# Reading a Nanobody Interface on a GIY-YIG Nuclease Family Protein, One Substitution at a Time

The target is a GIY-YIG nuclease family protein from Verrucomicrobiota, possibly one domain of a longer chain. The family is named for a conserved sequence motif, and many of its members cut DNA.

Target sequence: MFYVYLLHSAKDNGFYIGFSTDLKRRLSEHRRGASFATKSRGPWKLVYYEAYTEGEDAEGREKFLKSGAGRRFLRGHLRHYLRVKGCASRGSDHKQPTIH

The binder is a nanobody, a single antibody domain that usually reaches its target through three loops, CDR1 to CDR3. Residue numbers simply count along each chain.

Starting nanobody sequence: QVQLVESGGGSVQAGGSLRLSCAASGKISSFAFVGWFRQAPGKEREGVAALFTGNGSTYYADSVKGRFTVSLDNAKNTVYLQMNSLKPEDTALYYCAAVRDPLANPGDPDDYDYWGQGTQVTVSA

A model of the two together, with the target as the first chain:
């Protein structure tokens, strides 16, 4: 299985999108601070993941989720998480990119 | 429409300090993150420091931790980067940037939508 996942940093309140073939082991590495990309931004919370049988589908999904359209999808999909954690929109309009 | 304008760049000897300022024409609190990026000649743009406007949580690149401090003055609508103990490796064009999307990675320049023109910082040995 190939996993695409979303982490939320308690330290900087930002997010990280990752890819793994062993999500449980990868999450353990993030918790221990053993991952270079996320080491200095812990602690982390797993917010969302997807699993694929094909690596290329997971890679394509990772690229999508890192895009503006993918971020819009995640904001809608995770709207309750973002509201509860105080990460909701900072204003009534996230304009500028709405006319791509 | 938001404009970001950097100032405070210049030349300094190694070990010196500079403070960069980023004035925004719109409400800076309307962004999720505001931060600083840099690009040295022949290198890719990299994250330096950023701030979550909701509660002031900060991001710092490992290369600047303990030397640089990002801060926000909401009343002046201005973001600052205090750079201490400067090294020649800090020589770069420094950019202020902002993003409204709360799902951003604050250190990833590809996640930011609004950019200033940049201010040059040169650190001589």
């Amino acid at each position: 299985m190939f996993y695409v996942y979303l982490l939320h940093s308690a330290k900087d309140n930002g997010f990280y999108i990752g890819f793994s073939t062993d999500l449980k082991r990868r999450l353990s590495e993030h918790r221990r601070g053993a991952s270079f990309a996320t080491k200095s931004r812990g602690p982390w919370k797993l917010v969302y993941y997807e699993a694929y049988t094909e690596g290329e589908d997971a890679e394509g999904r990772e690229k999508f989720l890192k895009s503006g359209a993918g971020r819009r999808f995640l904001r809608g999909h995770l709207r309750h998480y973002l509201r509860v954690k105080g990460c909701a929109s900072r204003g009534s309009d996230h304009k500028q990119p709405t006319i791509h | 429409q938001v404009q970001l304008v950097e100032s405070g760049g210049g030349s300094v000897q190694a070990g010196g300090s500079l403070r960069l300022s980023c004035a925004a024409s719109g409400k800076i609190s309307s962004f999720a993150f505001v931060g600083w990026f840099r690009q040295a000649p022949g290198k890719e743009r990299e994250g330096v420091a950023a701030l979550f406007t909701g509660n002031g949580s900060t991001y710092y690149a490992d290369s600047v931790k303990g030397r640089f401090t990002v801060s926000l003055d909401n009343a002046k609508n201005t973001v600052y980067l205090q750079m201490n103990s400067l090294k020649p490796e800090d020589t770069a064009l420094y950019y202020c940037a902002a993003v409204r999307d709360p799902l951003a990675n604050p250190g990833d320049p590809d996640d930011y939508d609004y950019w200033g023109q940049g201010t040059q910082v040169t650190v001589s040995a």

The site on the target mixes two characters. One part is greasy, with L6, F15, L74 and L82. Around it lies a strongly basic surface that includes K11, R41, K66, R71, R72 and R75. D12, N13 and G14 form a small polar stretch, and C87 sits in a nearby loop.

All structures and outcomes here are computed, not measured in an experiment. Each variant is compared with the reference, the best design so far.

## L103I

Problem: L103 in CDR3 sits among the target's F15, L74, R75 and L82. Does a greasy side chain of the same size but different shape suit this pocket?

Solution: Predicted binding is improved, and L103I joins the reference. I103 touches the same four target residues, so the contacts don't explain the gain. A better fit of the branched side chain is a plausible guess.

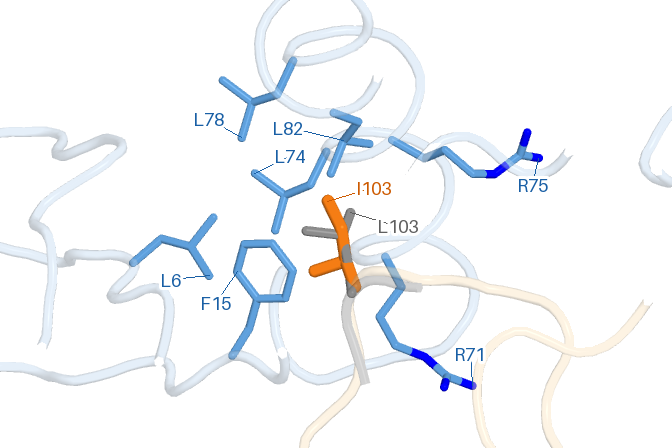
The L103I substitution, with the old side chain in gray, the new one in orange and target residues L6, F15, R71, L74, R75, L78 and L82 in blue. Dashes in these pictures mark polar contacts in a single prediction; the text follows the consensus of the predictions, so the two can differ.

## D101N

Problem: D101 in CDR3 lies against the target's R71 and forms a salt bridge with R75. What happens when its negative charge is replaced by a neutral amide?

Solution: The variant scores above the reference and replaces it. The salt bridge is gone, but N101's side chain hydrogen-bonds to the backbone of R71 and still rests on R75. Nearby, P102 now reaches L82 and D111 lies against R71. The new hydrogen bond and these added contacts probably outweigh the lost charge pair.

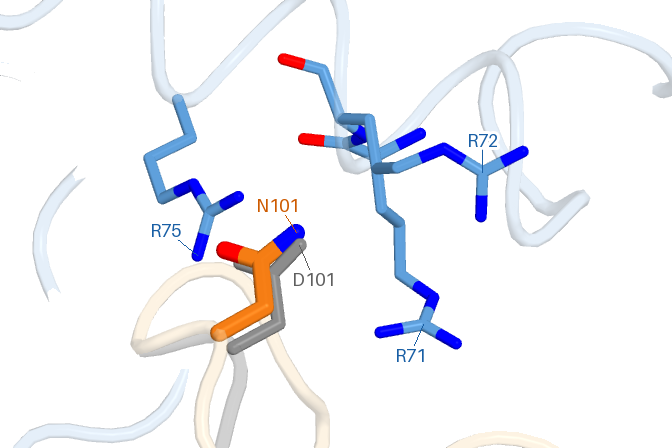
The D101N substitution near target residues R71, R72 and R75.

## R100E

Problem: R100 in CDR3 makes only marginal contact with the target's R75, another positive charge. Does reversing the binder's charge matter here?

Solution: Computed binding is essentially unchanged, and the reference stays. E100 is just as marginal to R75, perhaps too loosely placed for its charge to count.

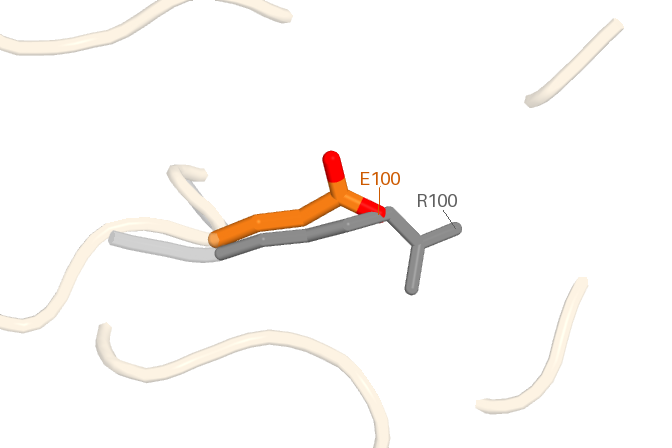
The R100E substitution, with no target residue close enough to be drawn.

## S57T

Problem: S57 in CDR2 touches the target's D12 and N13 and hydrogen-bonds to N13. Can threonine, which keeps the hydroxyl but adds a methyl group, take its place?

Solution: The variant falls far below the reference, which is kept. The model no longer finds a reliable placement for the binder, so there are no new contacts to read. The likeliest culprit is the extra bulk, since the hydroxyl is still there.

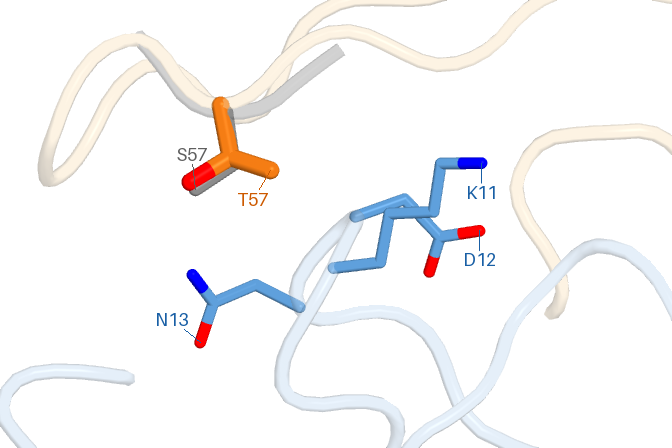
The S57T variant laid onto the earlier design's pose, with target residues K11, D12 and N13.

## D111E

Problem: D111 in CDR3 holds the target's R71 through a salt bridge and close contact. Does the same charge work on a longer side chain?

Solution: Predicted binding is sharply reduced, and D111 remains in the reference. No dependable docked arrangement emerges. Because the charge is unchanged, the added length is the probable cause.

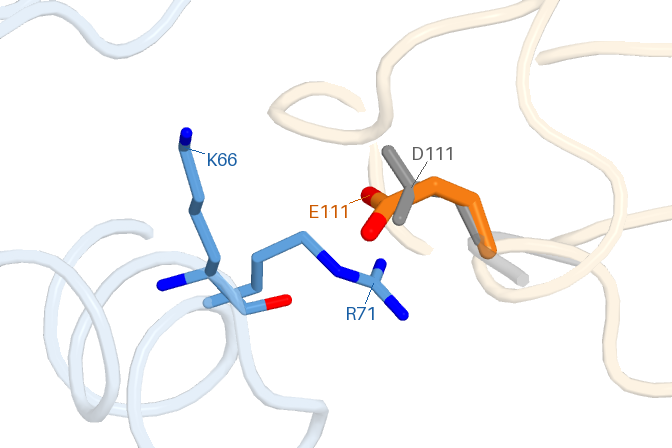
The D111E variant laid onto the earlier design's pose, with target residues K66 and R71.

## Y59H

Problem: Y59 in CDR2 rests against the target's D12 and R41. What does a smaller, more polar ring do between an acid and a base?

Solution: The variant scores level with the reference, which does not change. H59 keeps both neighbors and adds a hydrogen bond to D12. That bond may only make up for the smaller contact surface.

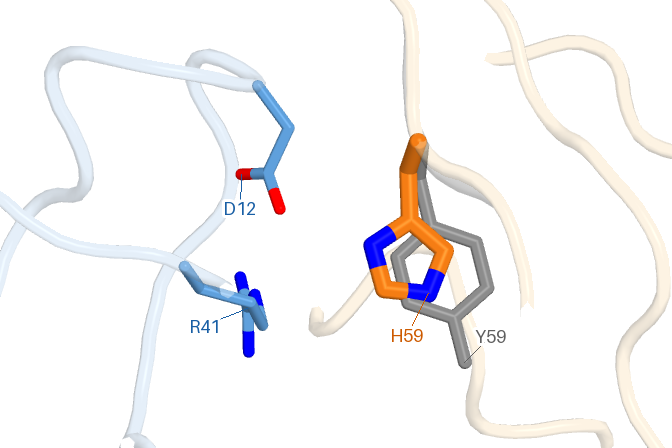
The Y59H substitution beside target residues D12 and R41.

## S57G and P106R

Problem: S57 touches D12 and N13 on the target and hydrogen-bonds to N13, while P106 in CDR3 lies against D12, G14 and R41. What if S57 loses its side chain while P106 becomes a long, positive arginine?

Solution: The modelled interaction gets much weaker, and neither substitution is carried forward. The binder's placement becomes unreliable. Glycine cannot supply the serine's hydroxyl, and arginine brings positive charge close to R41, but this pair cannot show which change does the harm.

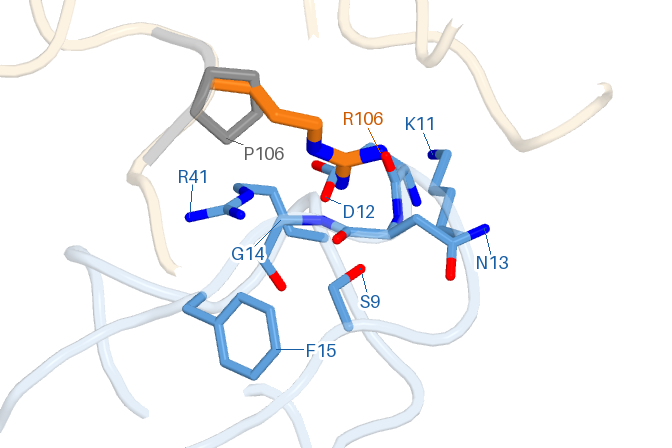
The P106R substitution laid onto the earlier design's pose, with target residues S9, K11, D12, N13, G14, F15 and R41.

## P102Y

Problem: P102 in CDR3 is tucked against the target's R75, L82 and C87. Is there room for a large aromatic ring?

Solution: This substitution is expected to hurt badly, so the reference keeps P102. The model loses a trustworthy binding arrangement. Tyrosine is probably too bulky for the space that proline fills.

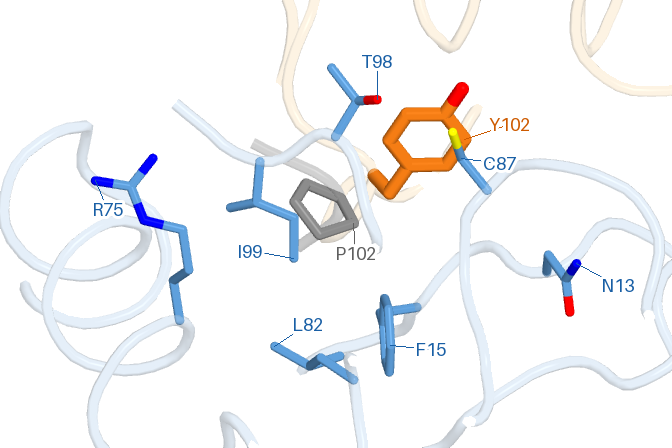
The P102Y substitution near target residues N13, F15, R75, L82, C87, T98 and I99.

## P102S

Problem: At the same position, between R75, L82 and C87 of the target, what does a small polar side chain do?

Solution: Computed binding goes down steeply, and P102 stays once more. Again the pose is not dependable. Serine is small, so bulk cannot be the whole story at this position; the loss of proline's greasy surface is a likely factor here.

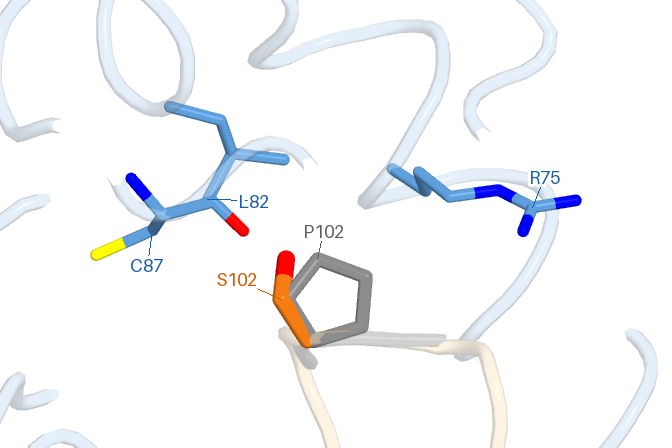
The P102S variant laid onto the earlier design's pose, with target residues R75, L82 and C87.

## N105W

Problem: N105 in CDR3 hydrogen-bonds to the target's R41. Could a broad aromatic surface serve better than this polar contact?

Solution: The variant lands far below the reference, which is retained. W105 moves onto the target's Y16, and the whole binder shifts. F33 loses G14, P106 loses R41, and the backbone of I103 loses its hydrogen bond to R71. The large ring probably cannot fit without disturbing its neighbors.

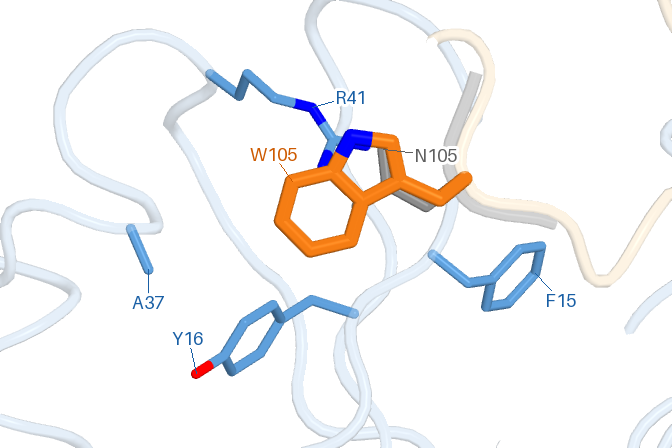
The N105W substitution near target residues F15, Y16, A37 and R41.

## F33A

Problem: F33 in CDR1 covers the target's N13 and G14. How much does its aromatic ring contribute?

Solution: Predicted binding is reduced, and F33 stays in the reference. A33 has no steady contact with the target. F52 shifts toward D12 and G14 but leaves C87, while N55 and S57 lose their hydrogen bonds to N13. The ring's bulk seems to help keep this region in order.

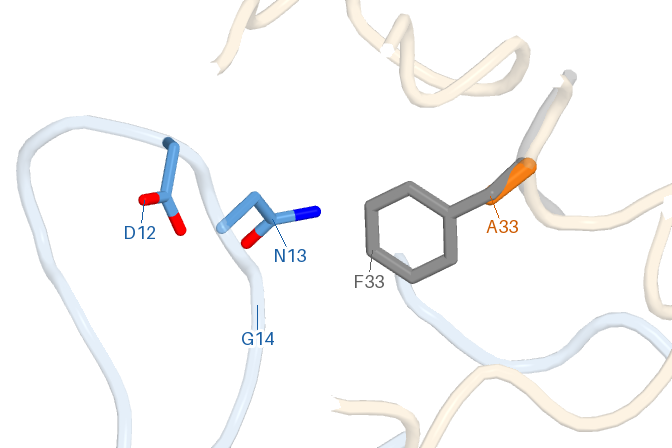
The F33A substitution near target residues D12, N13 and G14.

## F52S and N101D

Problem: F52 in CDR2 covers the target's N13 and C87, while N101 hydrogen-bonds to the backbone of R71 and touches R75. What if F52 becomes a small polar serine and N101 returns to aspartate?

Solution: The pair scores below the reference, so both changes are dropped. S52 hydrogen-bonds to N13 but no longer reaches C87, and D101 touches only R71. Hydrogen bonds from N55 and S57 to N13 disappear, as does P102's contact with L82. Lost greasy surface at position 52 may contribute, but the two effects cannot be separated.

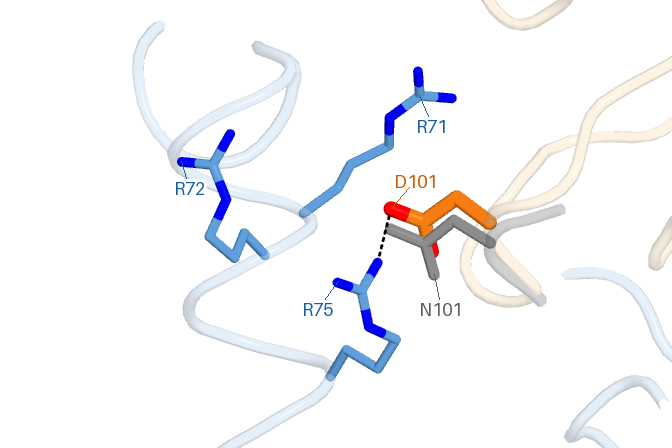
The N101D substitution near target residues R71, R72 and R75.

## S29A and P106R

Problem: S29 in CDR1 only grazes the target's R90, while P106 touches D12, G14 and R41. What happens when S29 loses its hydroxyl and P106 becomes arginine?

Solution: Predicted binding drops heavily, and the reference is unchanged. No reliable pose remains. An arginine facing R41 is the more suspect change, given how little S29 touches, though the variant does not isolate it.

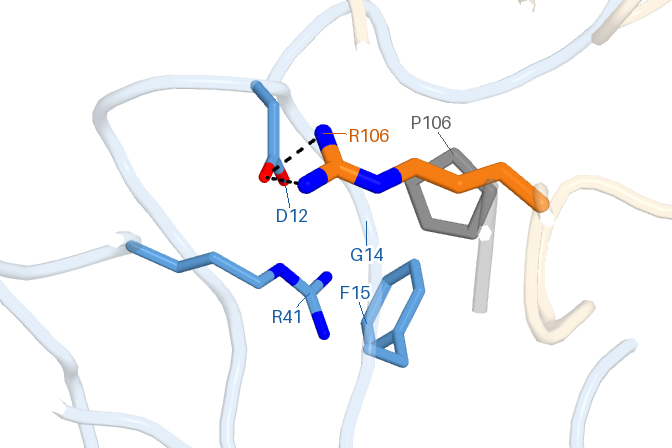
The P106R substitution near target residues D12, G14, F15 and R41.

## D110P

Problem: D110 in CDR3 sits at the edge of contact with the target's R71. Does it matter if this acid becomes a rigid, uncharged proline?

Solution: The modelled interaction gets weaker, and D110 is kept. P110 is equally peripheral to R71, so the contacts do not account for the loss. Losing a negative charge near a basic surface is one possible reason.

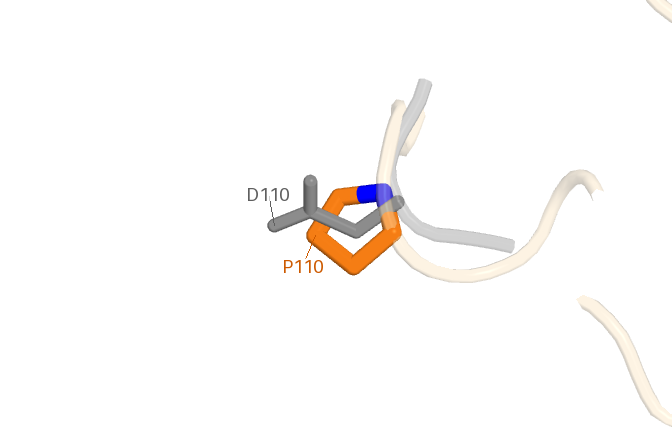
The D110P substitution, with no target residue close enough to be drawn.

## S57I

Problem: S57 touches D12 and N13 and hydrogen-bonds to N13 on the target. Would a larger, greasy side chain find a place here?

Solution: Computed binding falls a long way, and the reference retains S57. The model offers no dependable pose. Isoleucine is bulkier and cannot replace the hydroxyl's hydrogen bond, a poor match for polar neighbors.

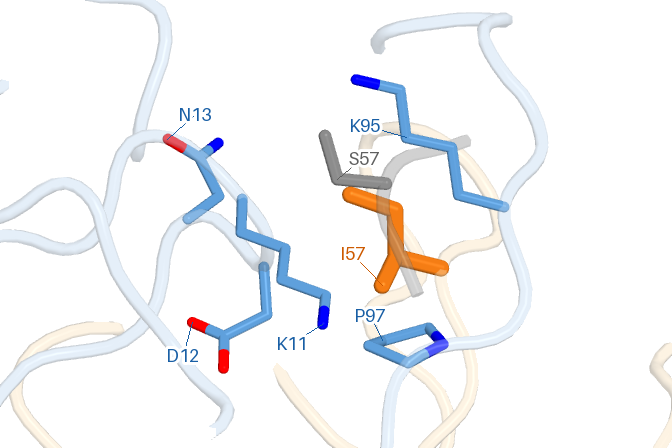
The S57I substitution near target residues K11, D12, N13, K95 and P97.

## F33L

Problem: F33 covers the target's N13 and G14. Is a greasy side chain enough, or does the aromatic ring matter?

Solution: The substitution is expected to hurt, and F33 stays. L33 makes no lasting contact with the target. F52 gains G14 but gives up C87, and N55 and S57 again lose their hydrogen bonds to N13. Leucine is greasy too, so the ring's larger, flat surface appears to matter.

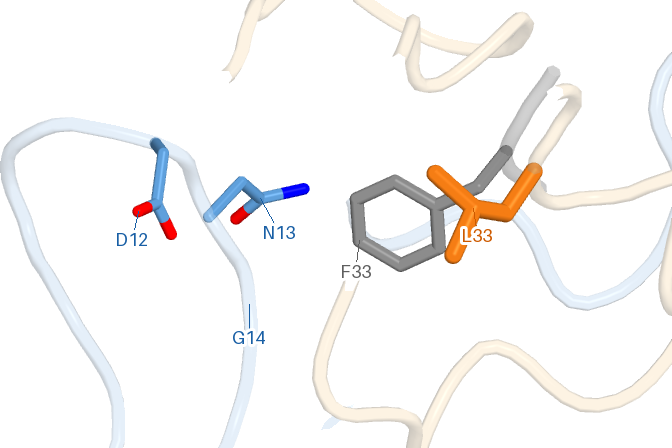
The F33L substitution near target residues D12, N13 and G14.

## Y59W and P106I

Problem: Y59 rests on the target's D12 and R41, and P106 on D12, G14 and R41. What if the first becomes a larger aromatic and the second a flexible, greasy isoleucine?

Solution: The variant scores above the reference and takes its place with both substitutions. W59 keeps D12 and R41, while I106 keeps only D12; N55 also loses its hydrogen bond to N13. Tryptophan's broader surface may help beside R41, but the contact list does not explain the gain, and the pair leaves the credit unassigned.

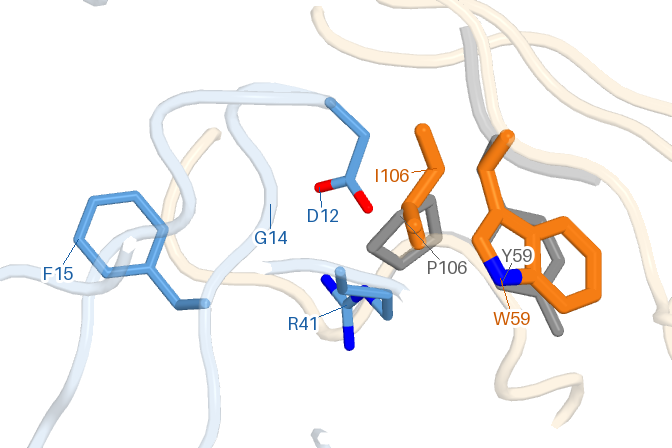
The Y59W and P106I substitutions near target residues D12, G14, F15 and R41.

## T58R

Problem: T58 in CDR2 lies at the fringe of the target's K11 and D12. Can a long, positive side chain find a partner there?

Solution: Predicted binding is unchanged, and so is the reference. R58 remains just as peripheral to both residues. Attraction to D12 and repulsion from K11 may roughly cancel.

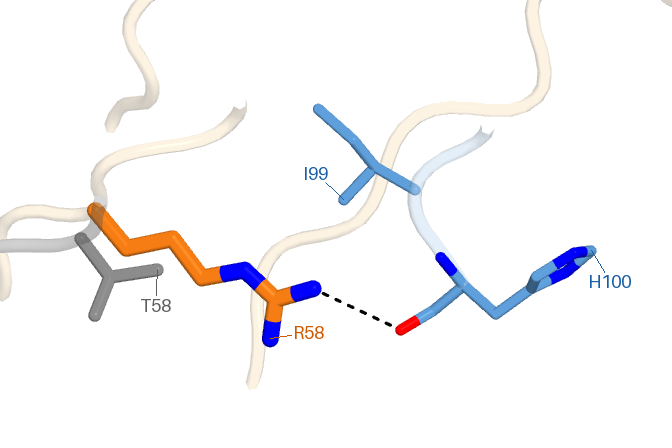
The T58R substitution near target residues I99 and H100.

## S30R

Problem: S30 in CDR1 sits loosely near the target's R90 and G91. What does a positive charge do beside R90?

Solution: The variant scores about the same, leaving the reference as it was. R30 has no steady contact with the target, as might be expected of two like charges, and little was at stake in the original contact.

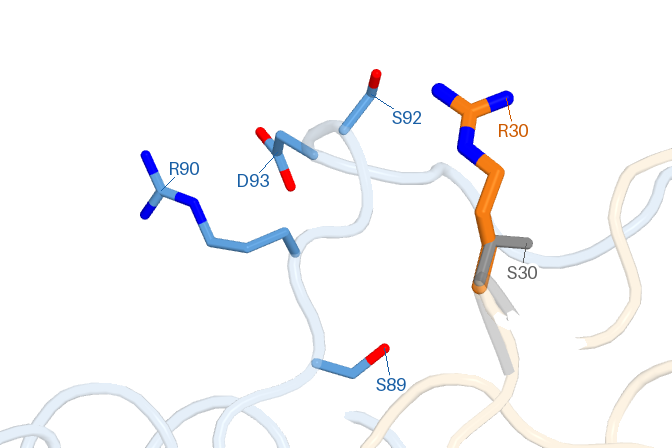
The S30R substitution near target residues S89, R90, S92 and D93.

## The final design

The overall best is the reference carrying L103I, D101N, Y59W and P106I. It is predicted to bind far better than the starting nanobody, with a confident modelled interface.

Final nanobody sequence: QVQLVESGGGSVQAGGSLRLSCAASGKISSFAFVGWFRQAPGKEREGVAALFTGNGSTWYADSVKGRFTVSLDNAKNTVYLQMNSLKPEDTALYYCAAVRNPIANIGDPDDYDYWGQGTQVTVSA

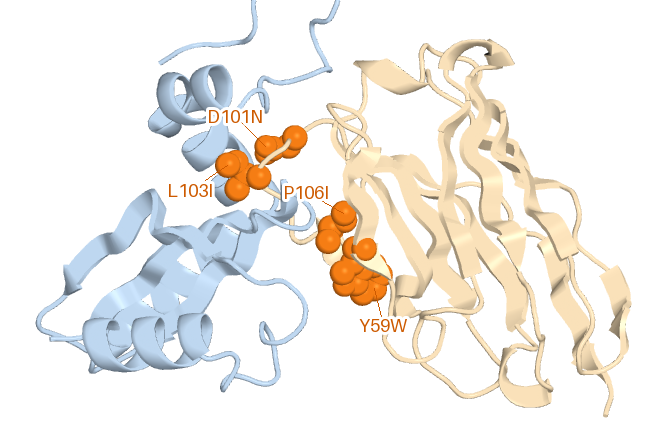
The whole final complex, with the target in pale blue, the binder in pale orange and the side chains that differ from the start as orange spheres.

## What this target wants from a binder

The predictions favor a greasy CDR3 core. Position 103 does well with isoleucine against F15, L74 and L82, and position 102 wants proline, since both a bulky ring and a small polar group fail there. Beside them, position 111 calls for aspartate, whose charge and short length both seem to matter at R71. Asparagine suits position 101 better than aspartate in the one direct comparison. Position 105 favors a small polar residue near R41 over a large ring.

Around D12 and N13, serine is the safest choice at position 57: threonine and isoleucine both fail, and glycine fails alongside P106R. Position 33 needs phenylalanine's full ring. Phenylalanine also looks useful at 52, though its only test came paired with N101D. Tryptophan at 59 and isoleucine at 106 work together, with their separate shares unknown.

The main things to avoid are extra bulk in tight spots and, more tentatively, arginine at 106, which fails twice but always in company. Positions 30, 58 and 100 tolerate the changes tried, while 110 shows that even a peripheral residue can matter.